Side-chain changes in a minibinder against a bacterial MoaD/ThiS family protein

A tyrosine on a helix of the target, a bacterial MoaD/ThiS family protein, lies amid a site that mixes aromatic, aliphatic and charged side chains. Facing it is a helical minibinder of 92 residues. All structures described here are computed, and each verdict rests on a prediction of the interface rather than on a measurement of binding.

Target sequence: MKEAPEMSIRLHLPSRFYYLYEGRDVLDVPGKSVAECLDELVRIIPLMKKALSYASGSMDPHIKVLVNQERVGREGLARKVNDGDEIHFVLGTA

Starting binder sequence: MSRAVREAARELRRLARSGKSKRRKWLEALDILIRVLGEADPGDEREMREALRRARRGEVEAESVFVQIMDYIGRYYPPEEPYALAREVQKL

Co-folded model of the target and the binder:
């Protein structure tokens, strides 16, 4: 068995919620959009749903989402992603 | 690890293994965590006690109050201590 994980998206979790992932703030998940990746994240760490206020394709507006260091635009969480992409979740202040 | 956090983690483990309802477990867990916060800052403790009262009344979700309490605790404790608490809460 020589397989690396199936091709995936690398998630960089916001530092504010470090206690939910015990310092492992990088997680690889499958998904074809930011929303699908968030669904996988919540499946793995259920309390992240409340931490991010994630529901029905929306999320806490104070959390910025970057795909390959580019902030997602009007497409929001529907933004498409490809294997090897990285998503950063960054807490901003209003 | 501080005594307050070790004791709270033990209380949370007992709570998780109890036969209480999920709602009851969550509300009791918040009380345990707020006591930990109170060891560091009585003002923050008082603020979170009000948040807990709102959760008991059904005005806010317990999980959302949990996130707020942990944010406050993280101000005063090195990361391994919030890790220990959250590990037990995730078992509820």
């Amino acid at each position: 068995m020589k397989e690396a994980p199936e091709m995936s998206i690398r998630l960089h979790l916001p530092s504010r919620f470090y206690y939910l992932y015990e310092g492992r703030d990088v997680l690889d998940v499958p998904g074809k959009s930011v929303a699908e990746c968030l669904d996988e994240l919540v499946r793995i760490i259920p309390l992240m749903k409340k931490a991010l206020s994630y529901a029905s394709g929306s999320m806490d507006p104070h959390i910025k989402v970057l795909v390959n260091q580019e902030r997602v635009g009007r497409e929001g969480l529907a933004r498409k992603v490809n294997d090897g992409d990285e998503i950063h979740f960054v807490l901003g202040t209003a | 690890m501080s005594r307050a956090v070790r004791e709270a983690a033990r209380e949370l483990r007992r709570l998780a293994r109890s036969g209480k309802s999920k709602r009851r477990k969550w509300l009791e867990a918040l009380d345990i965590l707020i006591r930990v916060l109170g060891e560091a800052d009585p003002g923050d403790e008082r603020e979170m006690r009000e948040a807990l009262r709102r959760a008991r009344r059904g005005e806010v979700e317990a999980e959302s109050v949990f996130v707020q309490i942990m944010d406050y605790i993280g101000r005063y404790y090195p990361p391994e201590e919030p890790y220990a608490l959250a590990r037990e809460v995730q078992k509820l």

That tyrosine is Tyr19, which the starting binder meets with Phe66 and Met70 from its fourth helix and Tyr83 and Ala86 from its fifth. Around it, the target presents Tyr18, Leu20, Leu47, Lys50 and Ala51 on helices, and Arg16, Phe17, Glu22 and Gly23 on loops. Each candidate carries one change to the binder and is compared with the template, the best design so far, which is initially the starting sequence.

The first candidate carries V36A, shortening a valine in the binder's second helix that has no steady contact with the target. The calculation disfavors it and yields no reliable bound arrangement. Interface contacts do not explain this, although the valine may help support the binder's own fold.

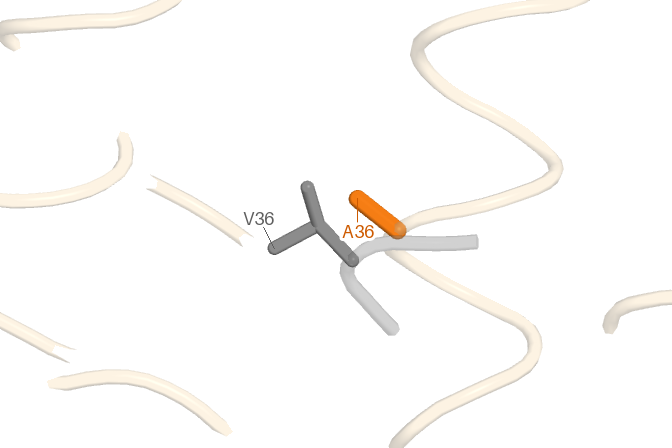
V36A, with no target residue near enough to draw; in the close-ups, the old side chain is gray, the new one orange and target residues blue. Only one of the repeated predictions is pictured each time, with dashes for its possible hydrogen bonds; a bond that most other predictions lack is treated as absent in the text.

V67W puts tryptophan on the fourth helix, where valine rests against the target's Phe17. The modelled interaction gets weaker. Tryptophan reaches Phe17, Tyr19, Leu20, Lys50 and Ala51, but the binder's Glu61 loses its salt bridge to Lys50, and its Phe66 leaves Leu20. The bulky ring system seems to win its contacts at its neighbors' expense.

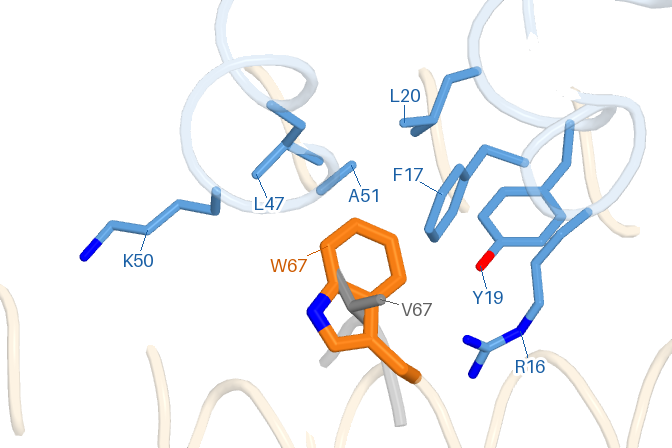
V67W among the target's Arg16, Phe17, Tyr19, Leu20, Leu47, Lys50 and Ala51.

On the fifth helix, Arg87 forms a salt bridge with the target's Glu22, and R87Q replaces it with neutral glutamine. This candidate is predicted to bind worse. Glutamine finds no lasting partner, the binder's Pro82 and Tyr83 lose touch with Tyr18, and Phe66 parts from Leu20. The charge pair may therefore help seat the surrounding surface.

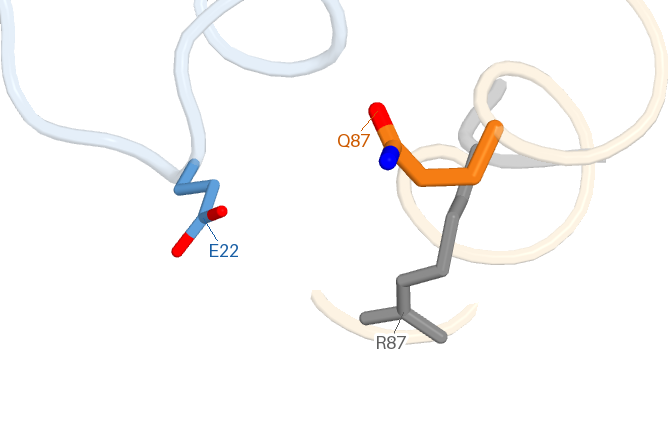
R87Q beside the target's Glu22.

R87F exchanges the same arginine, the partner of Glu22, for an aromatic ring. The change is strongly disfavored by the calculation, and the binder cannot be placed with confidence. Phenylalanine has neither charge nor hydrogen-bond donors in its side chain, which probably makes it a poor neighbor for a carboxylate.

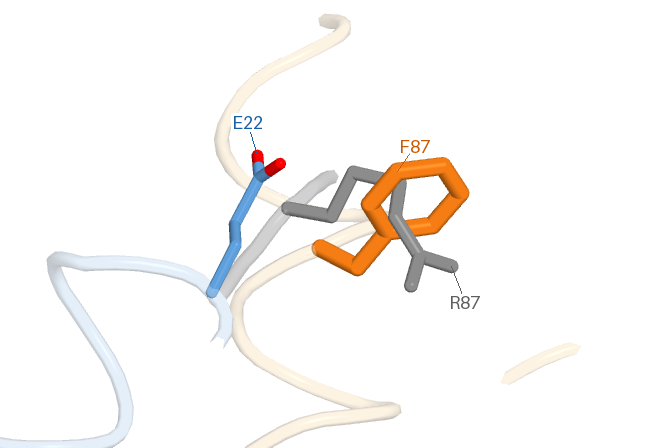
R87F and the target's Glu22.

The binder's Asp71, on the fourth helix, pairs with the target's Arg16, and D71G removes its side chain altogether. Predicted binding is much worse, with no trustworthy model of the complex. Glycine cannot make the salt bridge and also tends to loosen helices, so either effect could contribute.

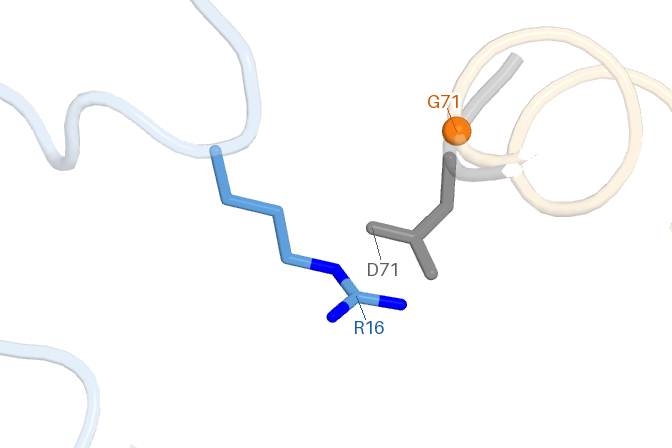
D71G next to the target's Arg16.

D71E keeps the negative charge that faces Arg16 but lengthens the side chain by one carbon. The modelled interaction weakens, even though glutamate still makes the salt bridge. The contacts give no clear explanation; the shorter aspartate may simply hold the charge at a better distance with less freedom of movement.

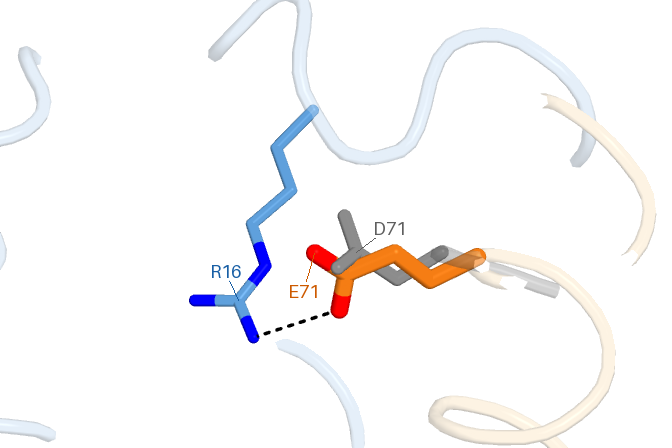
D71E facing the target's Arg16.

With R87K, lysine takes over from the arginine that pairs with Glu22, preserving the positive charge. The calculation disfavors this candidate and leaves its placement uncertain. Charge alone appears insufficient here, perhaps because arginine reaches farther and its flat guanidinium group can engage both oxygens of a carboxylate.

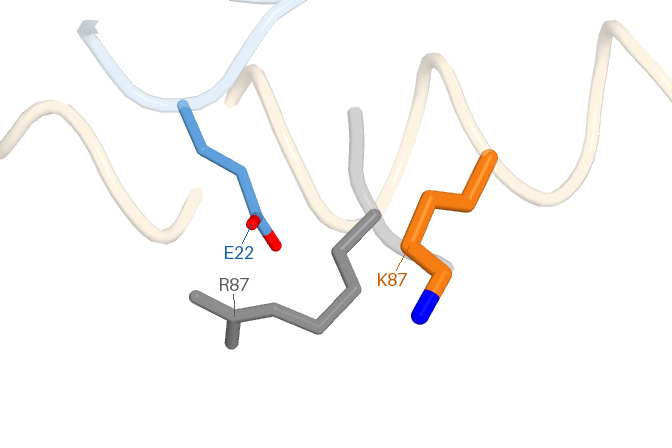
R87K near the target's Glu22.

V67T swaps the valine lying against the target's Phe17 for threonine, which has nearly the same shape but a hydroxyl in place of one methyl. The candidate is predicted to bind far worse, and no dependable complex emerges. A likely reason is the cost of burying a polar group against a nonpolar surface.

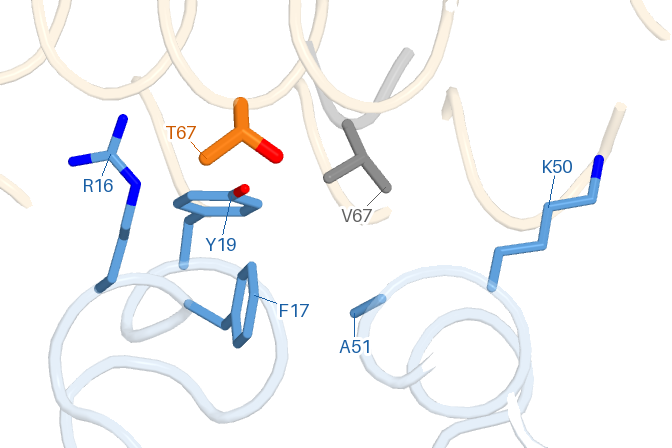
V67T with the target's Arg16, Phe17, Tyr19, Lys50 and Ala51.

In D71W, a large tryptophan replaces the aspartate that bridges to Arg16. The calculation goes heavily against it and settles on no convincing arrangement. Tryptophan can stack on arginine in some settings, but this position seems to call for a compact acid. Asp71 stays, and the template is still the starting design.

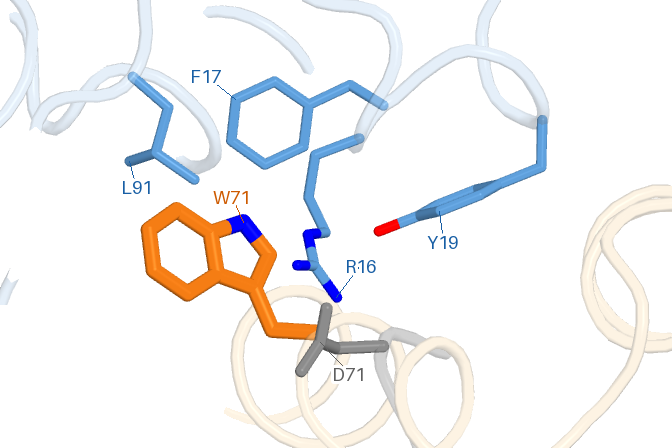
D71W among the target's Arg16, Phe17, Tyr19 and Leu91.

The binder's Tyr83 lies against the target's Tyr18, Tyr19, Glu22 and Gly23, and hydrogen bonds to the backbone of Gly23. Y83I substitutes a smaller, branched hydrocarbon. The modelled interaction gets stronger, and this candidate becomes the template. Isoleucine retains Tyr18, Tyr19 and Glu22 while giving up Gly23, so the hydrogen bond is dispensable in the model. A compact side chain may let the helix settle more comfortably against the target's tyrosines. Elsewhere, the binder's Val67 leaves Phe17 and now rests on Lys50 and Ala51.

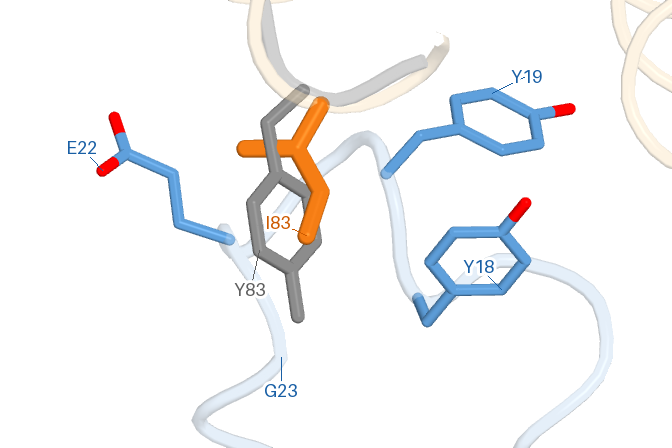
Y83I against the target's Tyr18, Tyr19, Glu22 and Gly23.

V67R introduces a long, positively charged side chain where the template's valine touches the target's Lys50 and Ala51. Binding is predicted to be much worse, and the binder's position is poorly defined. Arginine would bring like charge close to Lys50 and, as with threonine, put a polar group where nonpolar packing seems preferred.

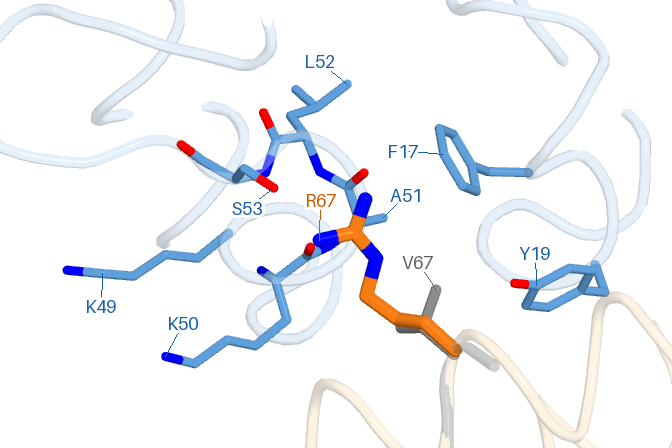
V67R laid onto the template's pose, with the target's Phe17, Tyr19, Lys49, Lys50, Ala51, Leu52 and Ser53.

Met70, on the binder's fourth helix, lies against the target's Tyr19, and M70Y offers that ring an aromatic partner. The modelled interaction becomes far weaker, without a reliable structure to inspect. Flexible methionine can mold itself to a ring, whereas a rigid, broader tyrosine may not fit the available space.

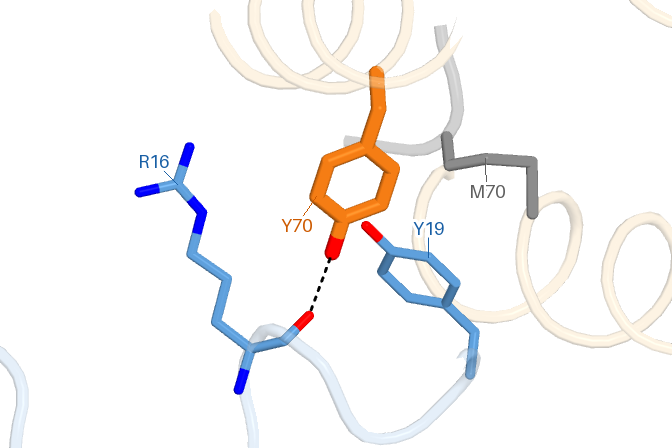
M70Y beside the target's Arg16 and Tyr19.

F66L trims the binder phenylalanine that spans the target's Tyr19, Leu20 and Leu47. This change is disfavored by the calculation. Leucine only grazes Leu47, suggesting that hydrophobic character is not enough and that the ring's reach and breadth are needed to cover this patch.

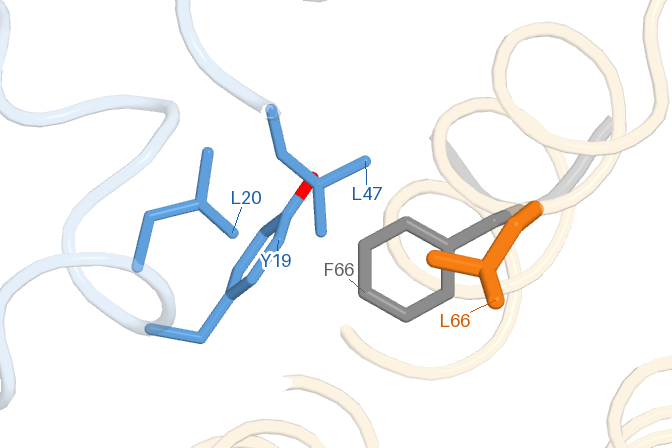
F66L with the target's Tyr19, Leu20 and Leu47.

R87A cuts the arginine that pairs with Glu22 back to a methyl group. The candidate is predicted to bind worse than the template. Alanine makes only a faint contact with Glu22 and cannot form a salt bridge. Together with glutamine, phenylalanine and lysine, it points to a need for both the charge and the shape of arginine.

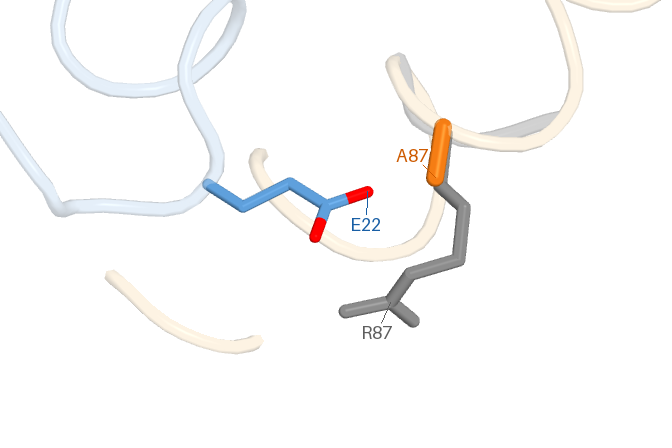
R87A opposite the target's Glu22.

F66Q places a polar amide where the binder's phenylalanine meets Tyr19, Leu20 and Leu47. The calculation strongly disfavors it and produces no credible bound model. Glutamine presumably gives up the ring's packing, as leucine does, and adds the penalty of a polar group facing a largely nonpolar patch.

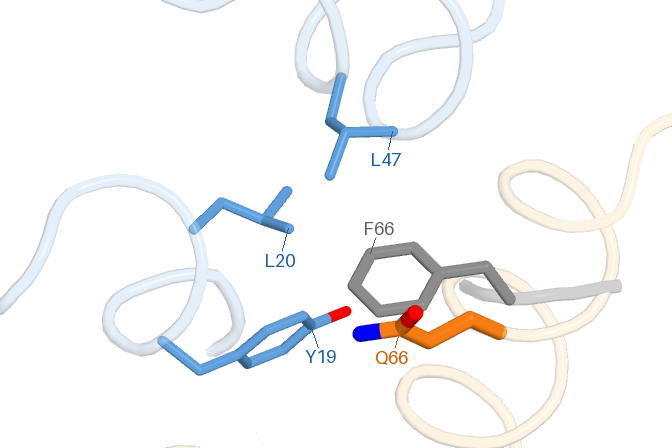
F66Q near the target's Tyr19, Leu20 and Leu47.

V67F enlarges the valine resting on the target's Lys50 and Ala51 to a phenyl ring. This candidate is predicted to bind better and becomes the template, carrying Y83I with it. Phenylalanine keeps those contacts and also reaches Phe17, plausibly filling the space between them with nonpolar surface. The predicted gain comes despite some rearrangement: the binder's Phe66 leaves Leu20 and Leu47, and its Pro79 leaves Tyr18.

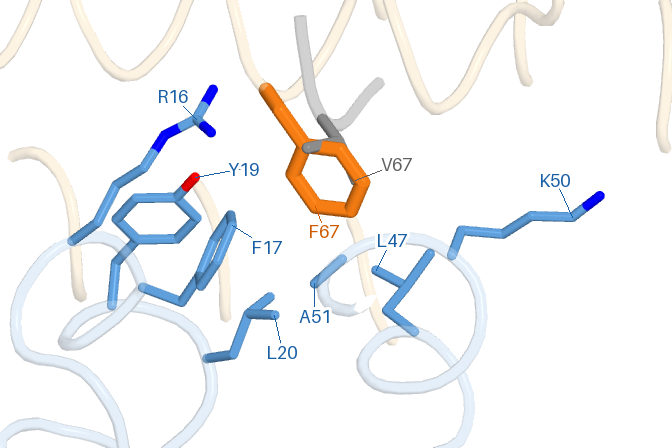
V67F among the target's Arg16, Phe17, Tyr19, Leu20, Leu47, Lys50 and Ala51.

I83V removes one carbon from the binder isoleucine that touches Tyr18, Tyr19 and Glu22. The modelled interaction is essentially unchanged, and the template keeps isoleucine. Valine meets the same target residues, so either compact, branched side chain appears adequate here.

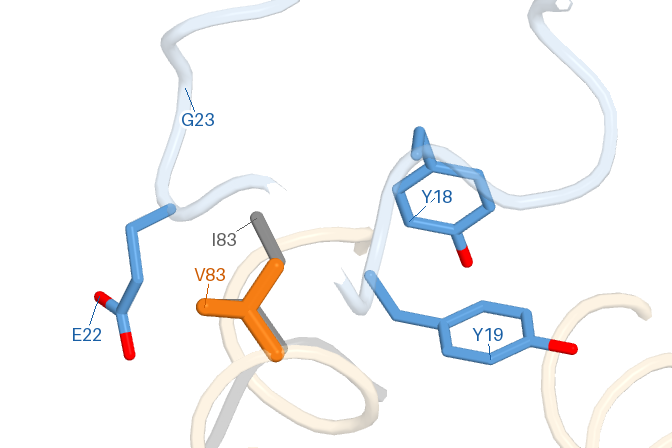
I83V against the target's Tyr18, Tyr19, Glu22 and Gly23.

F67W expands the binder ring that now contacts the target's Phe17, Lys50 and Ala51. The change is heavily disfavored by the calculation. Tryptophan keeps those partners and adds Tyr19, Leu20 and Leu47, so lost contacts do not account for the result. Since it also fares poorly in the starting design, it is probably too large to sit here without strain.

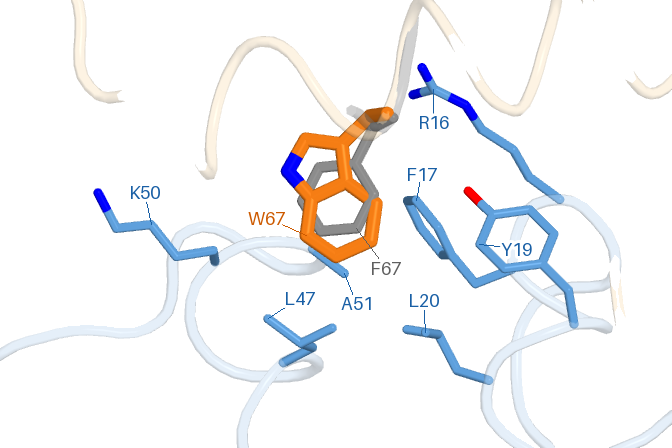
F67W among the target's Arg16, Phe17, Tyr19, Leu20, Leu47, Lys50 and Ala51.

M70I replaces the methionine lying on the target's Tyr19 with a branched side chain of similar size. Predicted binding gets worse. Isoleucine still touches Tyr19, while the binder's Ser64 gains a hydrogen bond to Lys50, Phe67 gains Tyr19 and Leu20, and Glu63 stops packing against Lys50. These shifts offer no simple explanation, but isoleucine, like tyrosine, may lack the pliability that suits methionine to this spot.

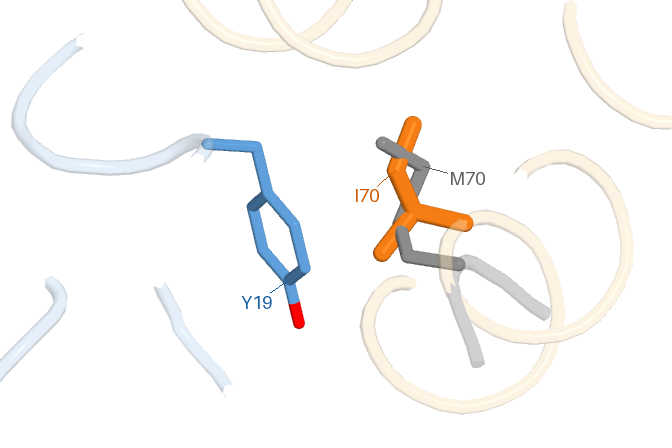
M70I beside the target's Tyr19.

The best design overall combines Y83I and V67F. It is predicted to bind far better than the starting design, and its interface is modelled with confidence.

Final binder sequence: MSRAVREAARELRRLARSGKSKRRKWLEALDILIRVLGEADPGDEREMREALRRARRGEVEAESVFFQIMDYIGRYYPPEEPIALAREVQKL

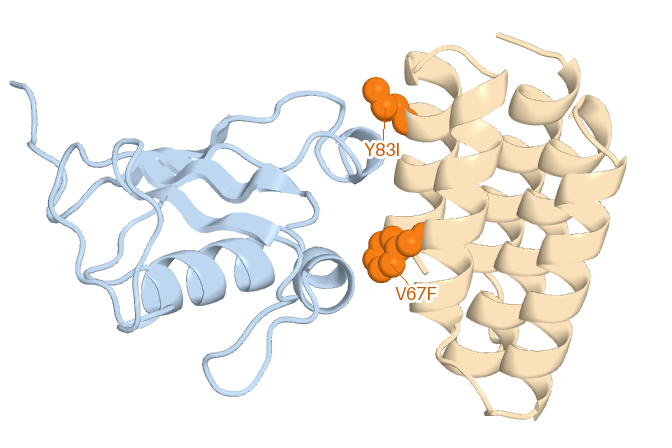
The whole final complex, with the target in pale blue, the binder in pale orange and the side chains that differ from the start as orange spheres.

For this target, the predictions favor a closely fitted nonpolar center flanked by salt bridges. On the binder's fourth helix, they favor phenylalanine at position 66 and flexible methionine at 70, both against the target's Tyr19, and phenylalanine at 67 against Phe17, Lys50 and Ala51. On the fifth helix, position 83 does best with a compact, branched side chain, isoleucine or valine, against Tyr18, Tyr19 and Glu22. Among the charged positions, aspartate at 71 is preferred opposite the target's Arg16, and arginine at 87 opposite its Glu22. The binder's Trp26, Glu61, Glu63, Pro82, Ala86 and Gln90 complete the modelled interface, with Glu61 bridging to Lys50, but their individual importance is untested.

The predictions argue against polar side chains at 66 and 67, a smaller residue at 66, tryptophan at 67, and stiffer replacements for Met70. They also discourage disturbing Asp71 or Arg87, even with a residue of the same charge, or shortening Val36, although it makes no steady contact with the target. Touching more of the target is no assurance of a stronger modelled interaction; what the calculation appears to reward is a side chain whose size and chemistry match its place.